Substitutions in a minibinder against the organic hydroperoxide resistance transcriptional regulator

An arginine next to a histidine, on a loop between helices, is the landmark of this site on the bacterial organic hydroperoxide resistance transcriptional regulator. The binder is a helical miniprotein of 92 residues. All structures and binding outcomes here are computed, and none comes from an experiment.

Target sequence: MNTFKDDTLGSIFFQVMRLHHIRSHTLMGMQKIHRGQPPILGLLWDKDGRTQKEISEELHLQPATVTVMLQRMEKSGLIERRSDSEDLRISRVYLTDKGKQIKDNVEEAIKRLEDECFDGFTIEEKLLLRRFFIHMRDNLLKVSEYKEI

Starting binder sequence: GFKTLLDDLMFYVDMAPNHEAQVKVFRYFQPLMAKYLRERGGEVSPEVLEDAKDHVEELKEIIPLAKDVSDADKAEFFAIADELLRLINEAL

A model of the two together, with the target as the first chain:
Amino acid sequence: MNTFKDDTLGSIFFQVMRLHHIRSHTLMGMQKIHRGQPPILGLLWDKDGRTQKEISEELHLQPATVTVMLQRMEKSGLIERRSDSEDLRISRVYLTDKGKQIKDNVEEAIKRLEDECFDGFTIEEKLLLRRFFIHMRDNLLKVSEYKEI
Amino acid sequence: GFKTLLDDLMFYVDMAPNHEAQVKVFRYFQPLMAKYLRERGGEVSPEVLEDAKDHVEELKEIIPLAKDVSDADKAEFFAIADELLRLINEAL
């Protein structure tokens, strides 16, 4: 690994975020999983039969993004859509057998990424890092007045 | 190289807060990527080119559905996306 150019905490944090994103995309691609699919799959593995609206709201994604992700997932055979039996205007998203079967592959890719990121860390260092990240997140939430878009 | 431009495009598109911002990110990176392909397209691996093609095609599916992008900006996006796809296909 080459030396990083800027040693400030902010610069290092940005570099870690960028490298993590790039590596995540590579690992998911090796499993034939596009980068936008794991969050949607995670929701469905937890509770099948969600509406597109529920998915969009829970992931804080724009409706257009979710629409296309679901279309691509359906073409890949990971999900199917069905009308709700009691209200035909409601469309619900269900995992196919393939969508259920790839869970271990996705979880393996996530584990590989974590193992790579934390190689050489002690358990105590990971616990401390978790505390620091939570604290940073809470600071940012406190000063960020999110407006619904 | 070209992979670095693609990695940055994907990162900033994914971090964009809305589709208008995604279009702006694409407008920034597209000429850089196009220039690289015109000058050095033969140096880019097919795997990286296919990845770029898939990402651009995905955006082409999303942007027509975006309510926060003007018709003019959509038209410009499609024009520069189609040019980039043409260059990618030429390099493949």

The binder's first helix lies against the target's Phe14 to His25 stretch, its third helix faces the target's Ala64 to Arg72 stretch, and both reach the loop arginine, Arg35. Each mutant is made from the running best, initially the starting design, and compared with it.

1. What does Ala66Ile do at a binder loop position that only grazes the target's Ala64? Prediction: It is strongly deleterious. The model finds no reliable placement for the mutant. A bulky, branched side chain may not suit this loop.

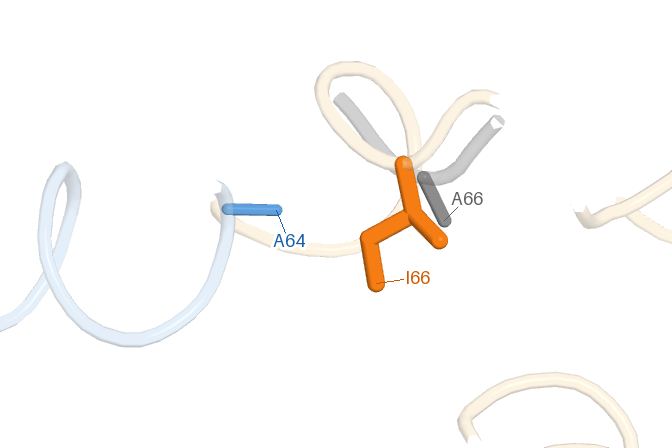
Ala66Ile overlaid on the earlier design's pose near target Ala64, with the old side chain gray, the new one orange and target residues blue. Each close-up shows one of several predicted models, with close polar atoms joined by dashes; the discussion ignores those that don't recur across predictions.

2. Glu58, in the binder's third helix, forms a salt bridge with target Arg35 and rests against target Arg72. What follows from reversing its charge with Glu58Arg? Prediction: Binding is boosted in the model, and this mutant becomes the running best. Arg58 lies against the target's His34 and Arg72, and the added packing may outweigh the nearby positive charge. Elsewhere, binder Met10 replaces Asp14 in packing against target Arg35, binder Asp51 settles against target His25, and binder His55 loses its hydrogen bond to Arg35.

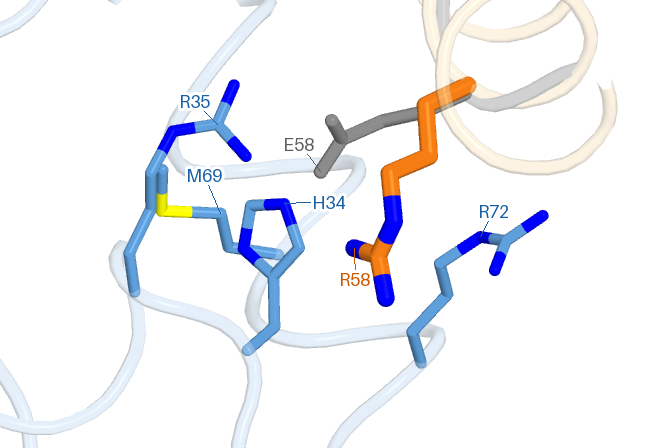
Glu58Arg with target His34, Arg35, Met69 and Arg72.

3. His19, in the binder's second helix, touches the target's Gln62 and Ala64. How does His19Asn fare? Prediction: It is computed to be highly unfavorable. Asparagine keeps the Gln62 contact but loses Ala64, suggesting that the smaller amide cannot cover the surface the ring does.

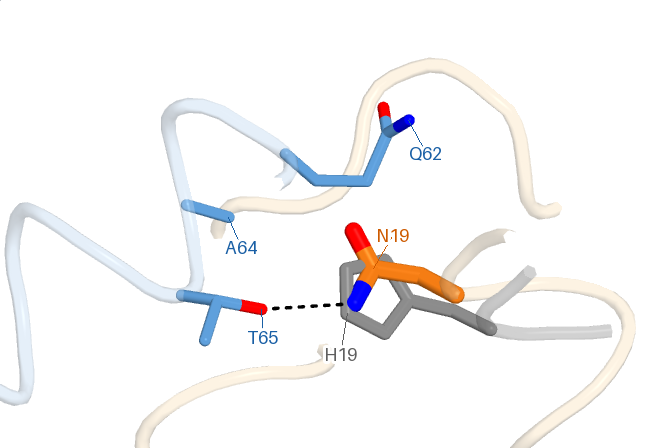
His19Asn with target Gln62, Ala64 and Thr65.

4. Val13, in the binder's first helix, has no consistent contact with the target. What is the effect of Val13Thr? Prediction: It is beneficial, and Thr13 joins Arg58 in the running best. Threonine makes no lasting contact either, but binder His55 regains its hydrogen bond to target Arg35. The benefit is probably indirect, perhaps a small shift in how the helices sit.

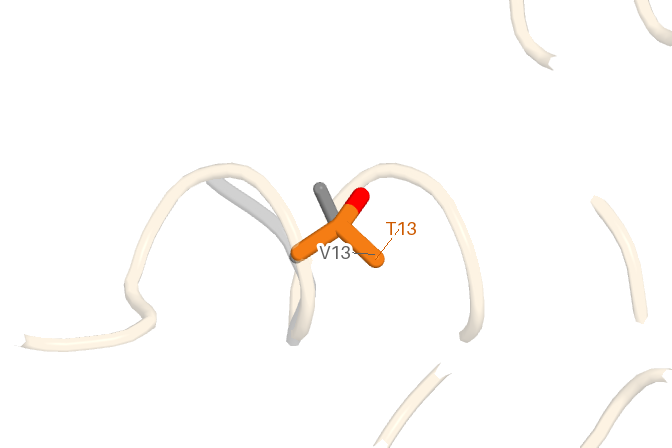
Val13Thr, with no target residue near enough to be drawn.

5. Glu61, in the binder's third helix, leans on target Val68 and forms a salt bridge with target Arg72. What happens with Glu61Asn? Prediction: The modelled complex is greatly destabilized, and no dependable binding arrangement emerges. Shorter and uncharged, asparagine probably cannot replace the pairing with Arg72.

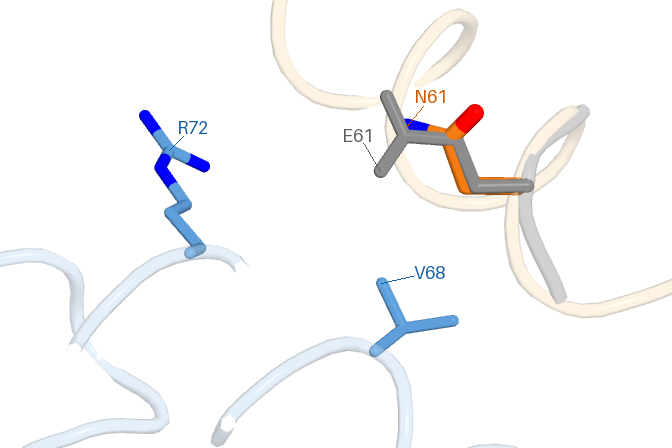
Glu61Asn with target Val68 and Arg72.

6. What if His19Leu puts a hydrophobic side chain where the binder's ring meets target Gln62 and Ala64? Prediction: The mutant is less likely to bind, by the model. Like asparagine, leucine retains only Gln62, though at a smaller cost. Both results suggest that histidine's shape helps it reach Ala64.

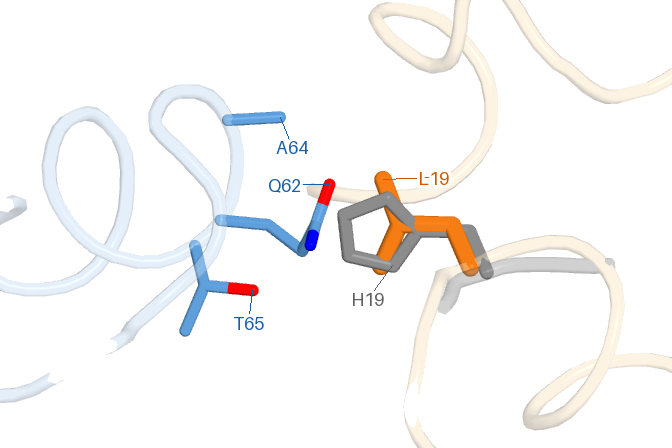
His19Leu with target Gln62, Ala64 and Thr65.

7. In the running best, Arg58 packs against the target's His34 and Arg72 and also hydrogen-bonds to His34. How does Arg58Lys, which keeps the charge, compare? Prediction: It is computed to be unfavorable. Lysine stays against Arg72 but loses His34 and brings its charge near target Arg35, while binder Asp51 stops packing against target His25. Positive charge alone does not seem to explain arginine's advantage.

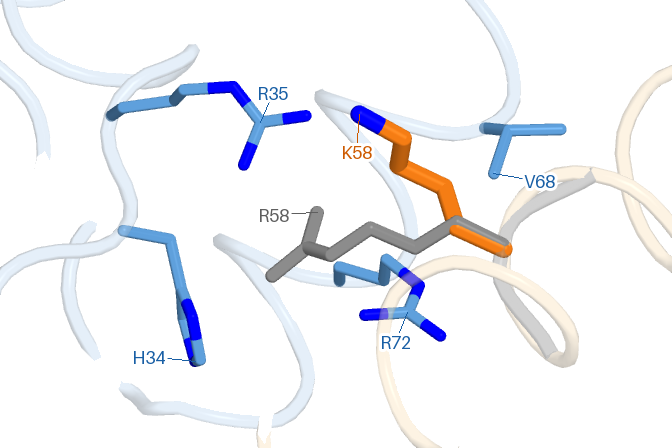
Arg58Lys with target His34, Arg35, Val68 and Arg72.

8. Phe11, in the binder's first helix, nestles among the target's Phe14, Met17, Arg18 and His21. What comes of Phe11His? Prediction: Expected binding is sharply diminished, and the binder cannot be placed with confidence. A smaller, more polar ring is probably a poor match for the nonpolar surfaces of these side chains.

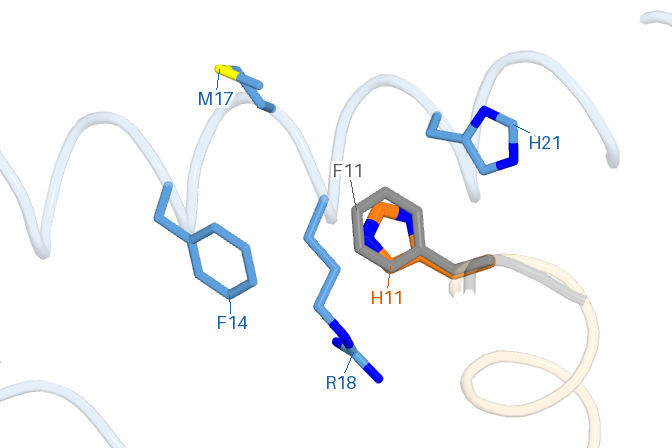
Phe11His with target Phe14, Met17, Arg18 and His21.

9. The binder's neighbouring Met10 spans target His25 and Arg35. What does Met10Ser do? Prediction: It is strongly deleterious. Serine merely brushes target His21, and the hydrogen bonds from binder His55 to target Arg35 and from binder Arg58 to target His34 disappear. Methionine's long side chain may brace the binder against the target loop.

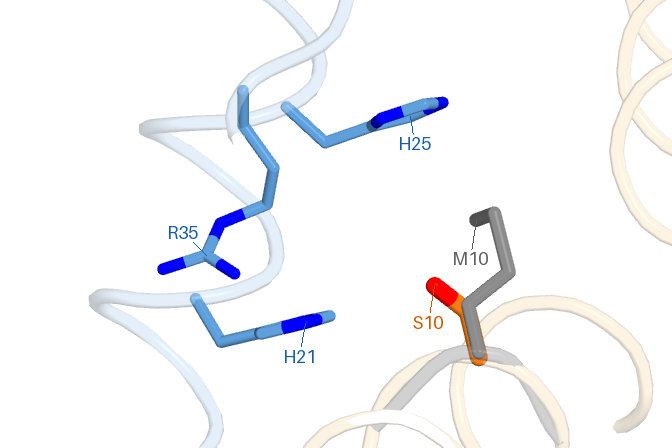
Met10Ser with target His21, His25 and Arg35.

10. Asp14, in the binder's first helix, touches and hydrogen-bonds to target His21 and forms a salt bridge with target Arg35. How does Asp14Arg fare? Prediction: The mutant is far less likely to bind, by the model, which gives it no trustworthy position. The likely cause is that a bulky positive group now confronts Arg35 where an acid paired with it.

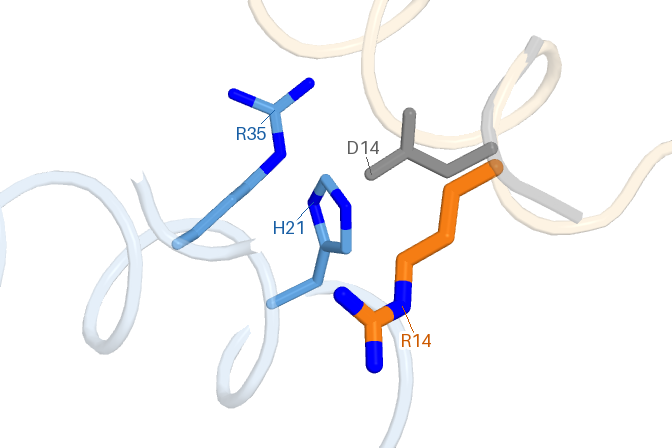
Asp14Arg overlaid on the earlier design's pose, with target His21 and Arg35.

11. Leu65, in the binder's third helix, sits against target Ala64 and Thr67. What follows from enlarging it with Leu65Phe? Prediction: The modelled complex is destabilized. The ring keeps those contacts and adds target Val68, but binder Arg58 loses its hydrogen bond to target His34. Extra bulk may nudge the helix out of position.

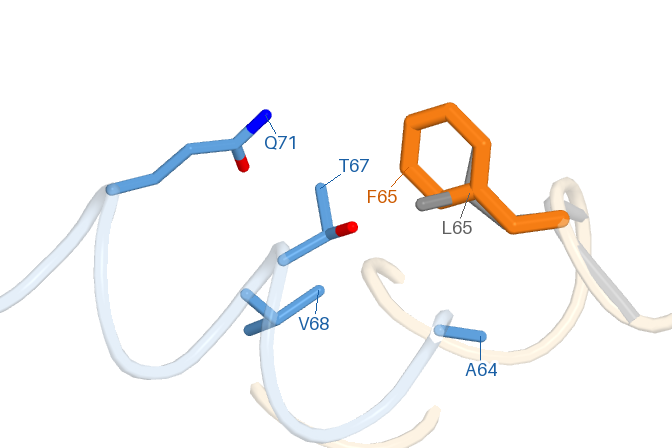
Leu65Phe with target Ala64, Thr67, Val68 and Gln71.

12. One turn away, binder Ile62 contacts the target's Ala64, Thr65 and Val68. What is the effect of Ile62Gln? Prediction: It is computed to be unfavorable. The glutamine holds Thr65 and Val68 but gives up Ala64. This methyl-rich patch probably prefers a branched hydrocarbon to a flexible amide.

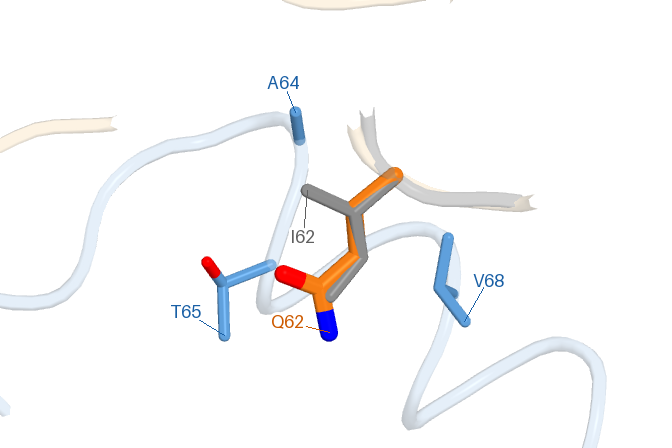
Ile62Gln with target Ala64, Thr65 and Val68.

13. Binder Arg58 engages target His34 while lying close to the like charge of target Arg72. What happens when Arg58Asp puts a short acid there? Prediction: Expected binding falls steeply. Aspartate hydrogen-bonds to His34 and forms a salt bridge with Arg72, but packs against neither, and binder Asp54 loses its own bridge to Arg72. The new ion pair seems only to displace an existing one, at the expense of packing.

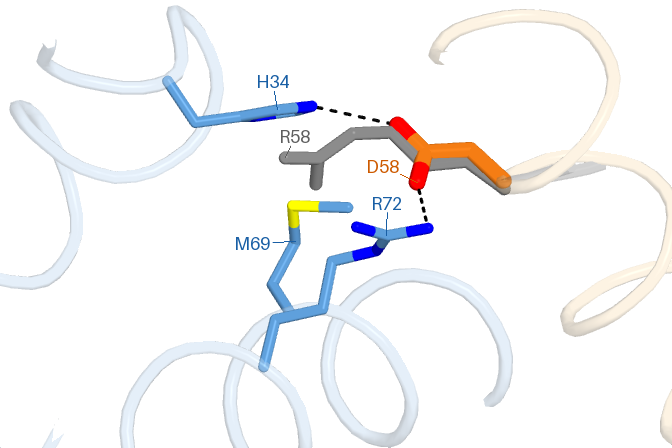
Arg58Asp with target His34, Met69 and Arg72.

14. What if Arg58Met replaces the same binder arginine, lying along target His34 and Arg72, with a long uncharged chain? Prediction: The substitution is about neutral, and the running best keeps Arg58. Methionine packs against the target's His34, Met69 and Arg72 without the hydrogen bond, while binder Asp51 loses its packing with target His25. This points to packing against His34 as more important than charge.

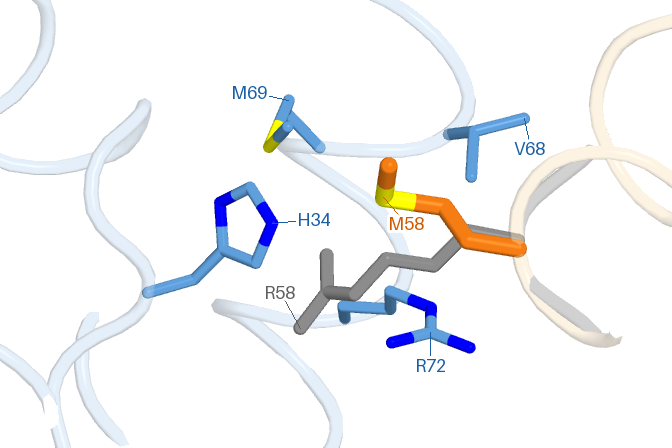
Arg58Met with target His34, Val68, Met69 and Arg72.

15. Tyr12, in the binder's first helix, rests on target Phe14. How does Tyr12Met compare? Prediction: Modelled binding is essentially unchanged, and Tyr12 stays. Methionine finds no consistent partner, and binder Arg58 loses its hydrogen bond to target His34. Neither lost interaction appears essential.

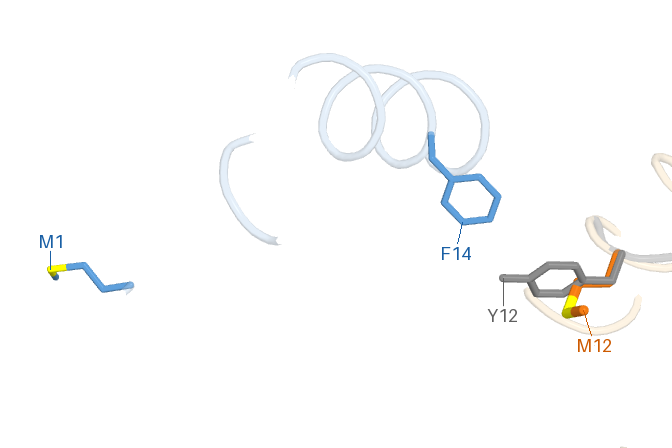
Tyr12Met with target Met1 and Phe14.

16. With Thr13 now present, what does Arg58Glu do by restoring the binder's original residue where arginine meets target His34 and Arg72? Prediction: It is deleterious. Glutamate touches Arg72 and hydrogen-bonds to His34 without packing against it, and binder Asp14 loses its packing with target His21. Like lysine and aspartate, it lacks the His34 packing shared by arginine and methionine, which may explain the pattern.

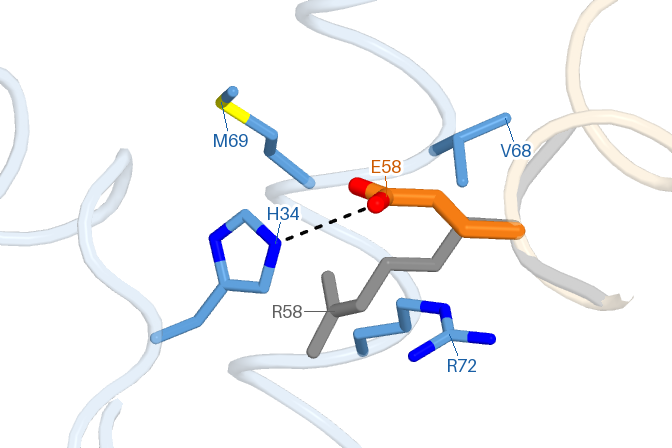
Arg58Glu with target His34, Val68, Met69 and Arg72.

17. What comes of Phe11Tyr, which adds a hydroxyl to the binder ring held among target Phe14, Met17, Arg18 and His21? Prediction: Computed binding is diminished, though less than with histidine. Tyrosine loses Phe14 and keeps the rest. Accommodating the polar hydroxyl may shift the ring.

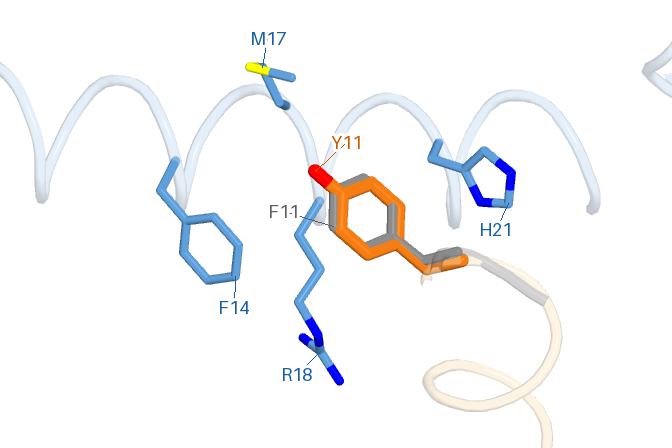
Phe11Tyr with target Phe14, Met17, Arg18 and His21.

18. Asp7, in the binder's first helix, lies against target Ile22. How does Asp7Pro fare? Prediction: It greatly destabilizes the modelled complex. Proline still touches Ile22, but binder Met10 leaves target His25, and binder His55 and Arg58 lose their hydrogen bonds to the target loop. Binder Tyr28 now meets target Met1, binder Asp51 pairs with target Arg35, and Arg58 approaches that same positive charge. Proline lacks a backbone amide hydrogen and probably distorts the helix, rearranging the interface.

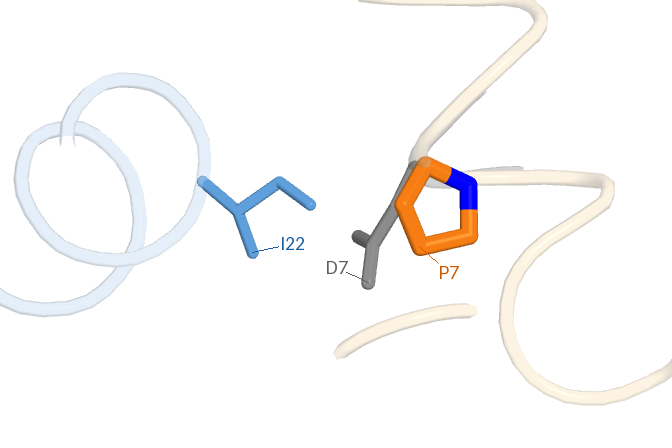
Asp7Pro with target Ile22.

The overall best is mutant 4, which carries Glu58Arg and Val13Thr. It is far more likely to bind than the starting design, by the model, and its interface is predicted with confidence.

Final binder sequence: GFKTLLDDLMFYTDMAPNHEAQVKVFRYFQPLMAKYLRERGGEVSPEVLEDAKDHVERLKEIIPLAKDVSDADKAEFFAIADELLRLINEAL

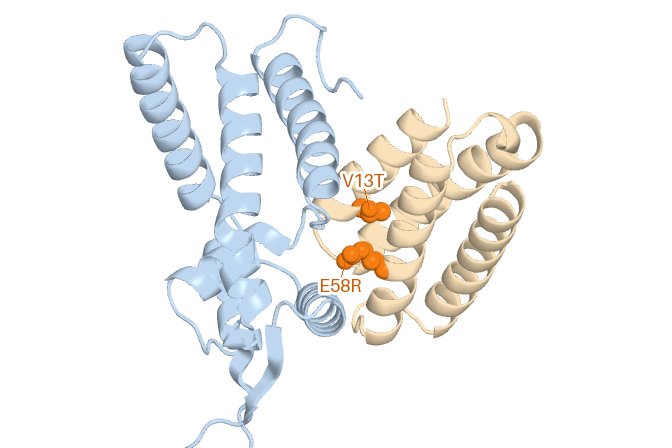
The final complex, with the target pale blue, the binder pale orange and the side chains from Val13Thr and Glu58Arg as orange spheres.

On the binder's first helix, the predictions favor phenylalanine at 11 among the target's Phe14, Met17, Arg18 and His21, a long nonpolar side chain at 10 across target His25 and Arg35, and an acid at 14 for target His21 and Arg35. Threonine is preferred to valine at 13, apparently indirectly, while position 12 tolerates methionine. On the second helix, histidine at 19 is favored against target Gln62 and Ala64.

On the third helix, the predictions favor arginine or methionine at 58 to pack against target His34, glutamate at 61 to pair with target Arg72, and medium-sized aliphatic side chains at 62 and 65 for the target's Ala64 to Val68 patch. They disfavor proline at 7, serine at 10, a more polar ring at 11, arginine at 14, an acid or lysine at 58, and added bulk at 65 or 66.